The target is an HPt domain-containing protein from Sphingobacterium.

Target sequence: MSKYLYIQPDLIKNNMFGDDQMIKTFIGMYLTHCQTDFNNLSQAVEQQDLAEISSKAHHMKPTMAYIGAKELHVQFQVLETAARRGTDLALILPLFHDLKKQFNHVMMELDHFYSSLS

Starting binder sequence: RRREQKERLKFALEFFERMLERYRSDGGGGYSEEEIEEAEKQIKKLRKRLRELEREEDDEDDED

Predicted starting complex, target first:
Amino acid sequence: MSKYLYIQPDLIKNNMFGDDQMIKTFIGMYLTHCQTDFNNLSQAVEQQDLAEISSKAHHMKPTMAYIGAKELHVQFQVLETAARRGTDLALILPLFHDLKKQFNHVMMELDHFYSSLS
Amino acid sequence: RRREQKERLKFALEFFERMLERYRSDGGGGYSEEEIEEAEKQIKKLRKRLRELEREEDDEDDED
Repeated sequence: MSKYLYIQPDLIKNNMFGDDQMIKTFIGMYLTHCQTDFNNLSQAVEQQDLAEISSKAHHMKPTMAYIGAKELHVQFQVLETAARRGTDLALILPLFHDLKKQFNHVMMELDHFYSSLS
Repeated sequence: RRREQKERLKFALEFFERMLERYRSDGGGGYSEEEIEEAEKQIKKLRKRLRELEREEDDEDDED
């Protein structure tokens, strides 16, 4: 049996009124939106731009609320705060790396949930 | 309860409207035409239901 560690499918279903077509439309557009925003964060990290890292991490937090990803919301907050305080990039990179792993898992969970509706 | 239902409608509307805004301002936003068409259908449905709930609330308040 599949197990969702990061997303809350019941939350998603409730917010979309149990409407399978609305849920599918939501997930499809969410995957694109979320990947785009994470790529912008990744680019800010690659450019070593602390202000952009903080800004892009901040932007990810409400995005996590749509799918009930509370752990990722916390991790993006940790990353945002560290970047805003001017934390050494050597300490930010491991935080981002762990976040990237969790984010990729979320994307896989959403794909699985989407397929279960078909 | 209508208040809870109204909040859920607004939550769903906010998402789809934000995605359409991104599509229009970012030259496609990475969404397919099919996704955009479906999102527009969902927005129309959600807006209709929200107007119905708001009209029902106004009718109840007008009696008081």

All structures and outcomes here are computed predictions, not experimental measurements.

## Step 1

With Glu14Asp and Ala39Val, the binder is predicted to bind more weakly, so the starting design remains the parent. Asp14 in helix 1 gains a hydrogen bond to target Tyr66, and Val39 in helix 2 rests on target Met29 as alanine did. However, binder Arg22 loses its hydrogen bond to the backbone of target His33, perhaps because the bulkier valine shifts the fit.

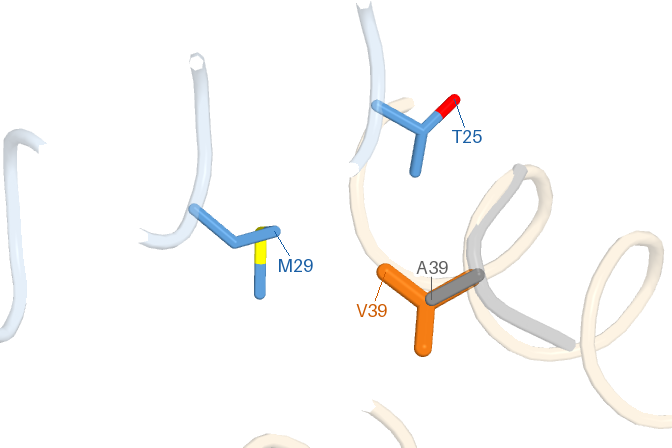
Ala39Val beside target Thr25 and Met29, with the old side chain gray, the new one orange and target residues blue. Each close-up shows one of several predicted models, with close polar atoms joined by dashes; the discussion ignores those that don't recur across predictions.

## Step 2

Arg22Lys, Ile36Arg and Leu46Gln give a large predicted loss and are dropped. The variant cannot be placed reliably, leaving only the parent's contacts as clues. There, Arg22 in helix 1 hydrogen-bonds to target His33 and forms a salt bridge with target Asp37, a network lysine may struggle to reproduce. In helix 2, Leu46 covers target Phe17 and Met22 and Ile36 grazes target Met29, all greasy partners for polar replacements.

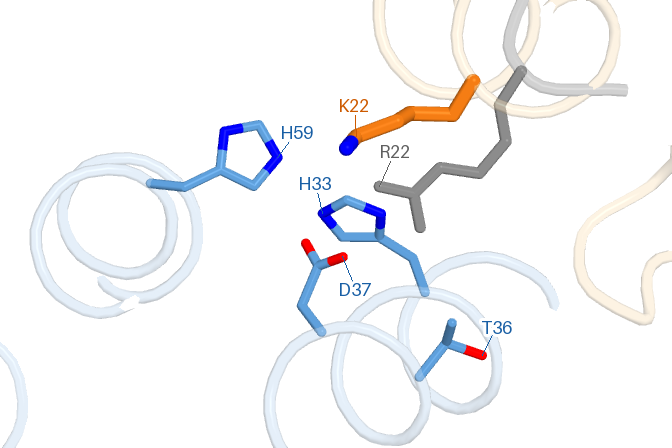
Arg22Lys with target His33, Thr36, Asp37 and His59.

## Step 3

The Ala12Arg and Glu38Thr variant is predicted to bind much more weakly, and the parent stays. No dependable bound structure emerges. In the parent, Ala12 of helix 1 sits against target Met16, where a long, charged arginine probably lacks room. Threonine in helix 2 may also fall short of target Gln21 and Thr25, which Glu38 reaches.

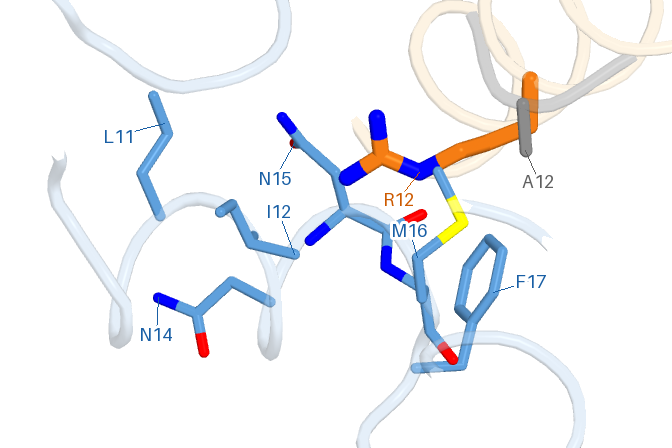
Ala12Arg, laid onto the parent's pose, near target Asn14, Asn15, Met16 and Phe17.

## Step 4

Phe11Arg and Met19Trp, both in helix 1, bring a predicted loss and are not kept. Phe11 lies against target Asn15 and Tyr66, whereas arginine only brushes Asn15. Trp19 trades methionine's contact with target Met29 for target Thr63 and makes a backbone hydrogen bond with target His33. Binder Arg22 meanwhile loses its hydrogen bonds to that histidine, suggesting that the large ring disturbs its neighbors.

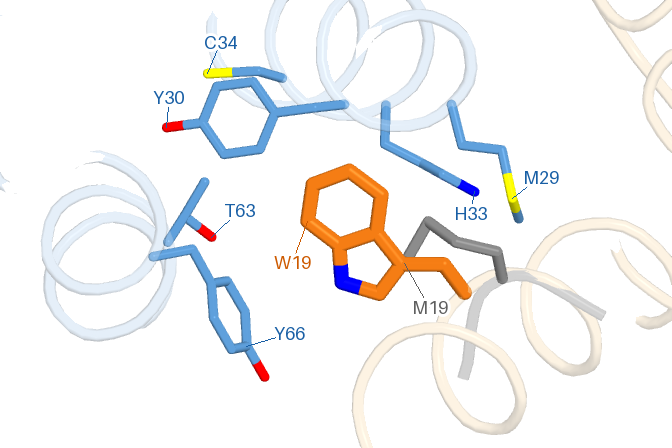
Met19Trp among target Met29, Tyr30, His33, Thr63 and Tyr66.

## Step 5

Combining Phe15Glu, Phe16Met, Met19Ile and Leu46Gln produces a large predicted loss, and the set is discarded. The binding arrangement becomes uncertain. In the parent's helix 1, Phe15 nestles among target Phe26, Met29, Tyr30 and Tyr66, while Phe16 meets target Met16, Met22, Thr25 and Phe26. Burying a glutamate in this hydrophobic patch is probably costly, though the other mutations may contribute.

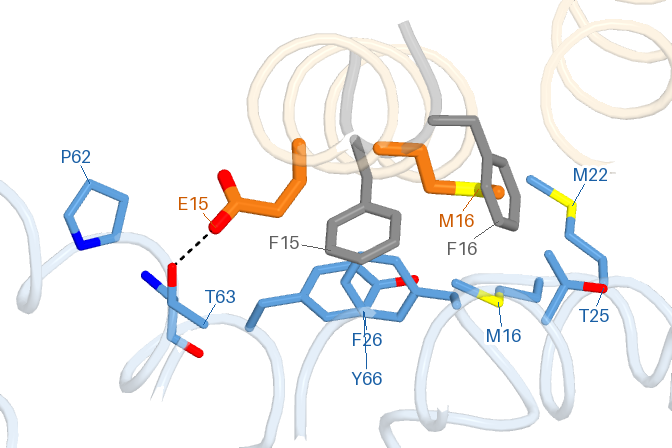
Phe16Met and Phe15Glu with target Met16, Met22, Thr25, Phe26 and Tyr66.

## Step 6

Arg8Val, Phe16Met and Glu35Leu are together predicted to weaken binding sharply, so the parent is unchanged. Val8 in helix 1 touches target Asn15 and Tyr66 instead of Asn14 and Phe17. The binder's new methionine reaches target Met29 but leaves target Met16 and Met22, which a broad aromatic ring may cover better. Leu35 in helix 2 gives up light contact with target Thr25, Gly28 and Met29, and binder Arg22 again loses its bond to the target backbone.

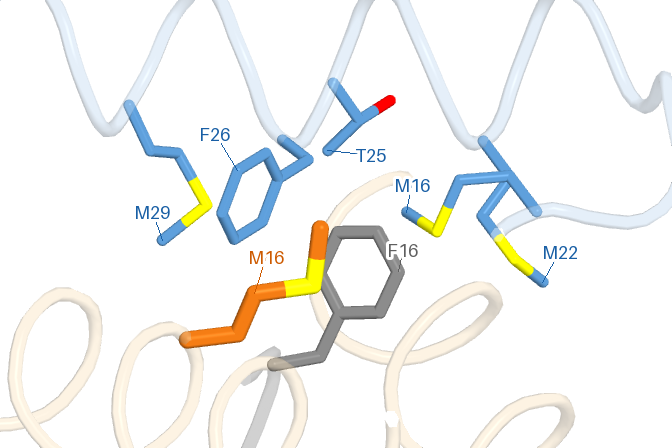
Phe16Met against target Met16, Met22, Thr25, Phe26 and Met29.

## Step 7

With Gly30Met and Glu35Gln, the design is predicted to bind more tightly and becomes the parent. Gly30, in the loop between the helices, scarcely reaches target Thr32, while methionine lies across Thr32, His33 and Thr36. Neighboring binder Tyr31 gains a hydrogen bond to the backbone of target Met29. Gln35 keeps glutamate's light contacts, so the added loop packing is the likelier explanation, although neither mutation is tested alone.

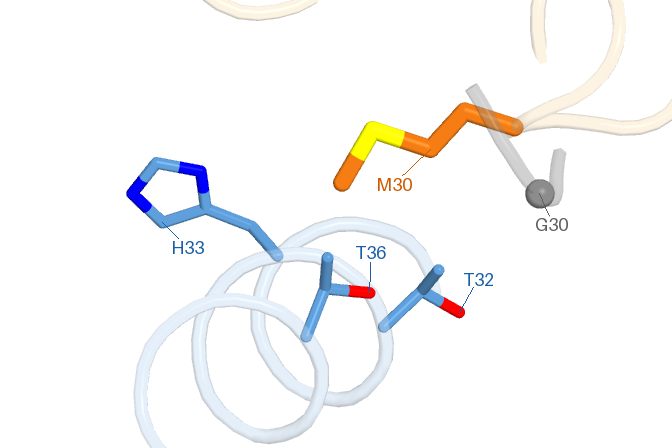
Gly30Met beside target Thr32, His33 and Thr36.

## Step 8

Leu9Ile, Gly29Glu, Gln42Ala and Arg49Met yield a predicted gain, and all carry forward. In helix 2, Met49 reaches target Phe17, where arginine had no lasting contact. Ile9 in helix 1 stays on that same ring, Ala42 keeps glutamine's contact with target Met22, and Glu29 in the binder's loop stays off the interface. A more hydrophobic surround for target Phe17 and Met22 plausibly helps.

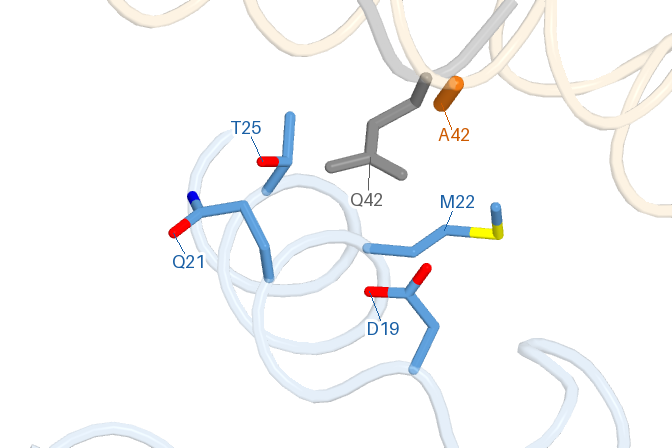
Gln42Ala near target Asp19, Gln21, Met22 and Thr25.

## Step 9

Met19Leu with Leu20Tyr is predicted to bind more weakly and is set aside. Leu19 still touches target Met29 and His33, and neither side chain at binder position 20 engages the target steadily. Binder Phe11 gains a backbone hydrogen bond with target Tyr66, but binder Tyr31 loses its bond to target Met29. Branched leucine may fit less easily here than flexible methionine.

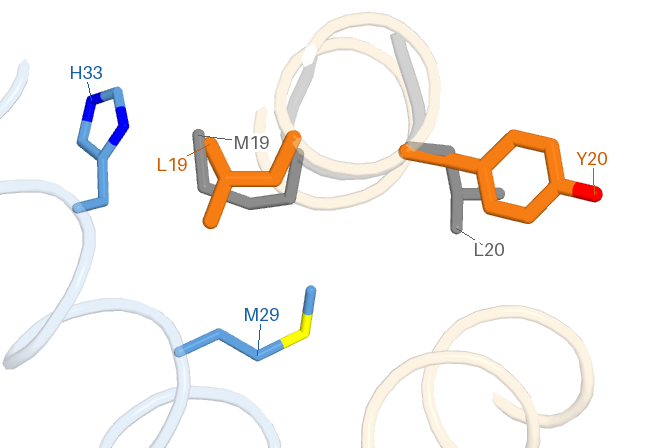
Met19Leu and Leu20Tyr with target Met29 and His33.

## Step 10

For Gln5Lys and Met19Phe, the result is a predicted loss, and the parent stands. Lys5 in helix 1 makes fuller contact with target Phe17 than glutamine did, and Phe19 retains target Met29 and His33. The bond from binder Tyr31 to the target backbone disappears again, hinting that the shape of residue 19 affects how the loop sits.

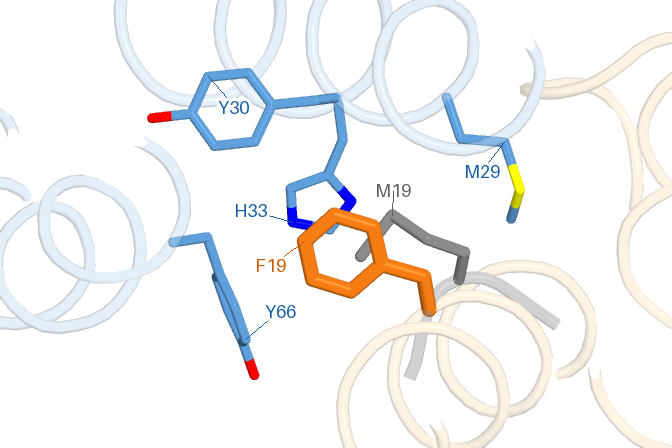
Met19Phe among target Met29, Tyr30, His33 and Tyr66.

## Step 11

Phe15Ile, Ala39Val and Met49Arg lead to a large predicted loss, and none is retained. Ile15 keeps target Phe26 and Tyr66 and picks up Met16, but loses Met29 and Tyr30. Arg49 lets go of target Phe17. Val39 stays on target Met29, while binder Tyr31 loses its hydrogen bond there. Poorer hydrophobic coverage in both places probably outweighs new hydrogen bonds to target Tyr66 and His33.

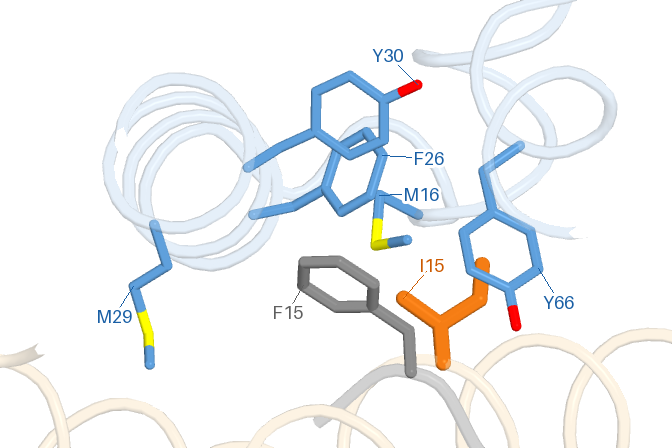
Phe15Ile with target Met16, Phe26, Met29, Tyr30 and Tyr66.

## Step 12

Arg18Glu, Met19Gln and Glu40Ile leave predicted binding about the same, so the parent is kept. Gln19 preserves the contacts with target Met29 and His33 and adds a hydrogen bond to the histidine. Being unbranched and similar in length, glutamine may stand in for methionine. Binder residue 18 merely moves from skimming target Pro62 and Tyr66 to skimming His33, and binder residue 40 remains outside the interface.

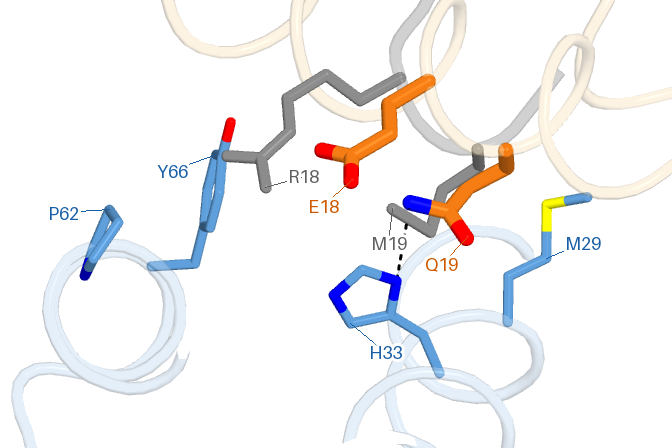
Met19Gln and Arg18Glu near target Met29, His33, Pro62 and Tyr66.

## Step 13

A design carrying Met19Asp and Leu46Ile is predicted to bind more weakly and is dropped. Binder Asp19 keeps methionine's partners and hydrogen-bonds to target His33, while Ile46 stays on target Phe17 and Met22. Binder Met30 slips off target Thr32. These contacts explain little, though a short, charged side chain beside target Met29 may be unfavorable.

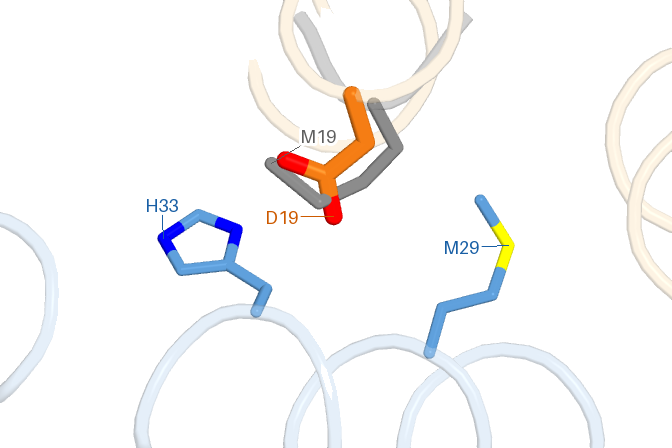
Met19Asp beside target Met29 and His33.

## Step 14

Arg1Ser, Phe11Thr and Tyr23Gly give a predicted gain, making this the new parent. Binder positions 1 and 23 have no persistent target contact before or after. Thr11 keeps target Tyr66 but gives up Asn15 and Ala65, and binder Ala12 loses target Met16. The contacts do not explain the gain, but a ring at position 11 appears dispensable.

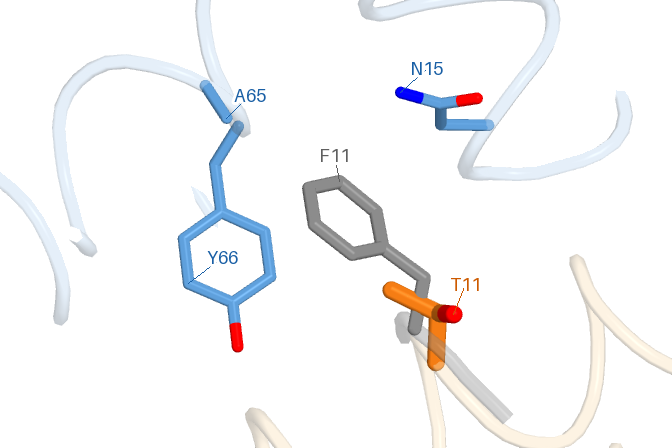
Phe11Thr with target Asn15, Ala65 and Tyr66.

## Step 15

With Phe15Val, Tyr31Phe, Ser32Thr and Ala39Val, the binder is predicted to bind far more weakly, and the parent stays. Val15 no longer reaches target Met29 or Tyr30, and Phe31 lacks the hydroxyl that bonded to the target backbone. Val39 adds contact with target Thr25, binder residue 32 stays off the interface, and binder Arg22 loses its bond to the backbone of target His33. An underfilled hydrophobic patch and lost hydrogen bonds could both contribute.

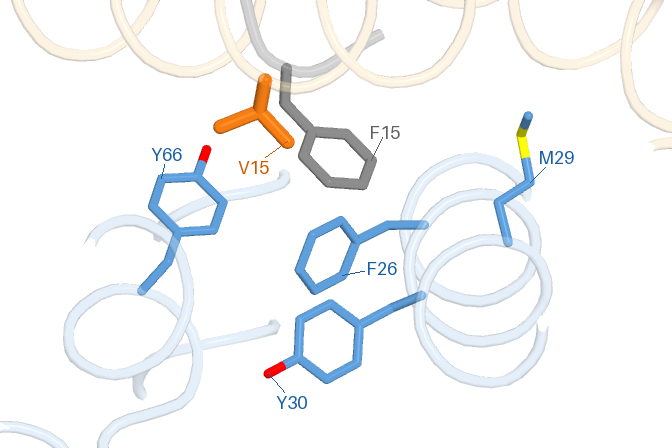
Phe15Val among target Phe26, Met29, Tyr30 and Tyr66.

## Step 16

Leu20Trp and Gln35Gly cause a large predicted loss and are not adopted. Trp20, like leucine in this parent, only grazes target Met29, while Gly35 loses glutamine's light contacts. Binder Tyr31 switches its hydrogen bond from the target Met29 backbone to target His33, and binder Arg22 loses its bond to that histidine's backbone. Glycine may loosen helix 2 and the adjoining loop, or tryptophan may crowd them.

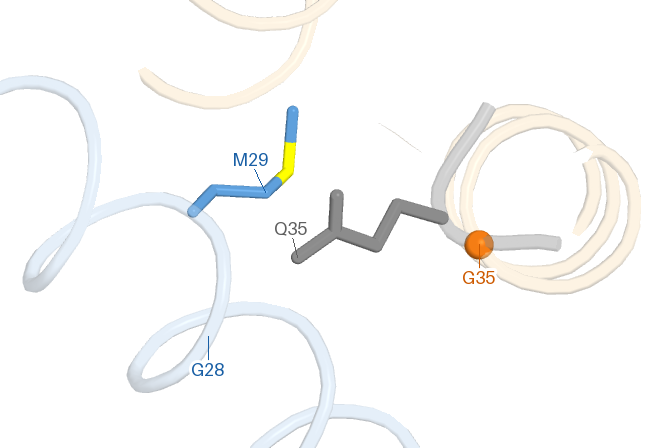
Gln35Gly near target Gly28 and Met29.

## The resulting design

The best design comes from step 14 and also carries the mutations of steps 7 and 8. It is predicted to bind much more tightly than the start, with a confidently modelled interface.

Final binder sequence: SRREQKERIKTALEFFERMLERGRSDGGEMYSEEQIEEAEKAIKKLRKMLRELEREEDDEDDED

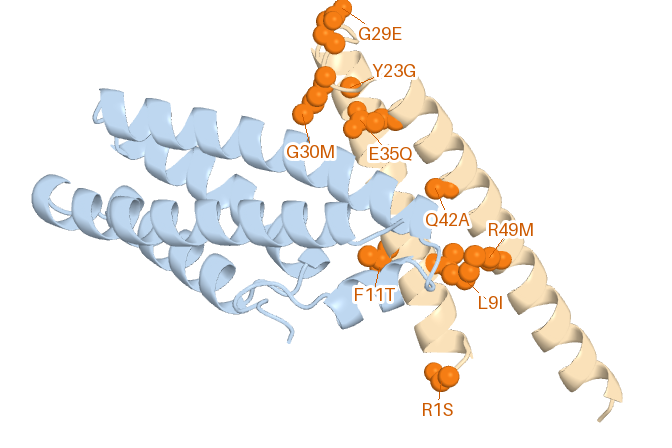
The whole final complex, with the target pale blue, the binder pale orange and side chains that differ from the start as orange spheres.

## What the target wants

Every step combines mutations, so preferences at single positions are inferences. The predictions favor aromatic Phe15 and Phe16 on the binder, covering the hydrophobic surface around target Phe26 and Met29. They also favor nonpolar Ile9, Leu46 and Met49 around target Phe17, with Ala42 and Leu46 on target Met22.

Polar anchors border this core. Binder Arg22 engages target His33 and Asp37, binder Tyr31 bonds to the backbone of target Met29, and binder Lys45 pairs with target Asp19. Losing either bond to the target backbone repeatedly accompanies weaker predicted binding. Near target His33, the predictions favor methionine at binder position 30 and a long, unbranched methionine or glutamine at 19.

On the binder, they disfavor smaller or charged residues at 15, methionine at 16, arginine at 12, valine at 39, glutamine at 46, leucine or glycine at 35, and aromatic, branched or acidic side chains at 19.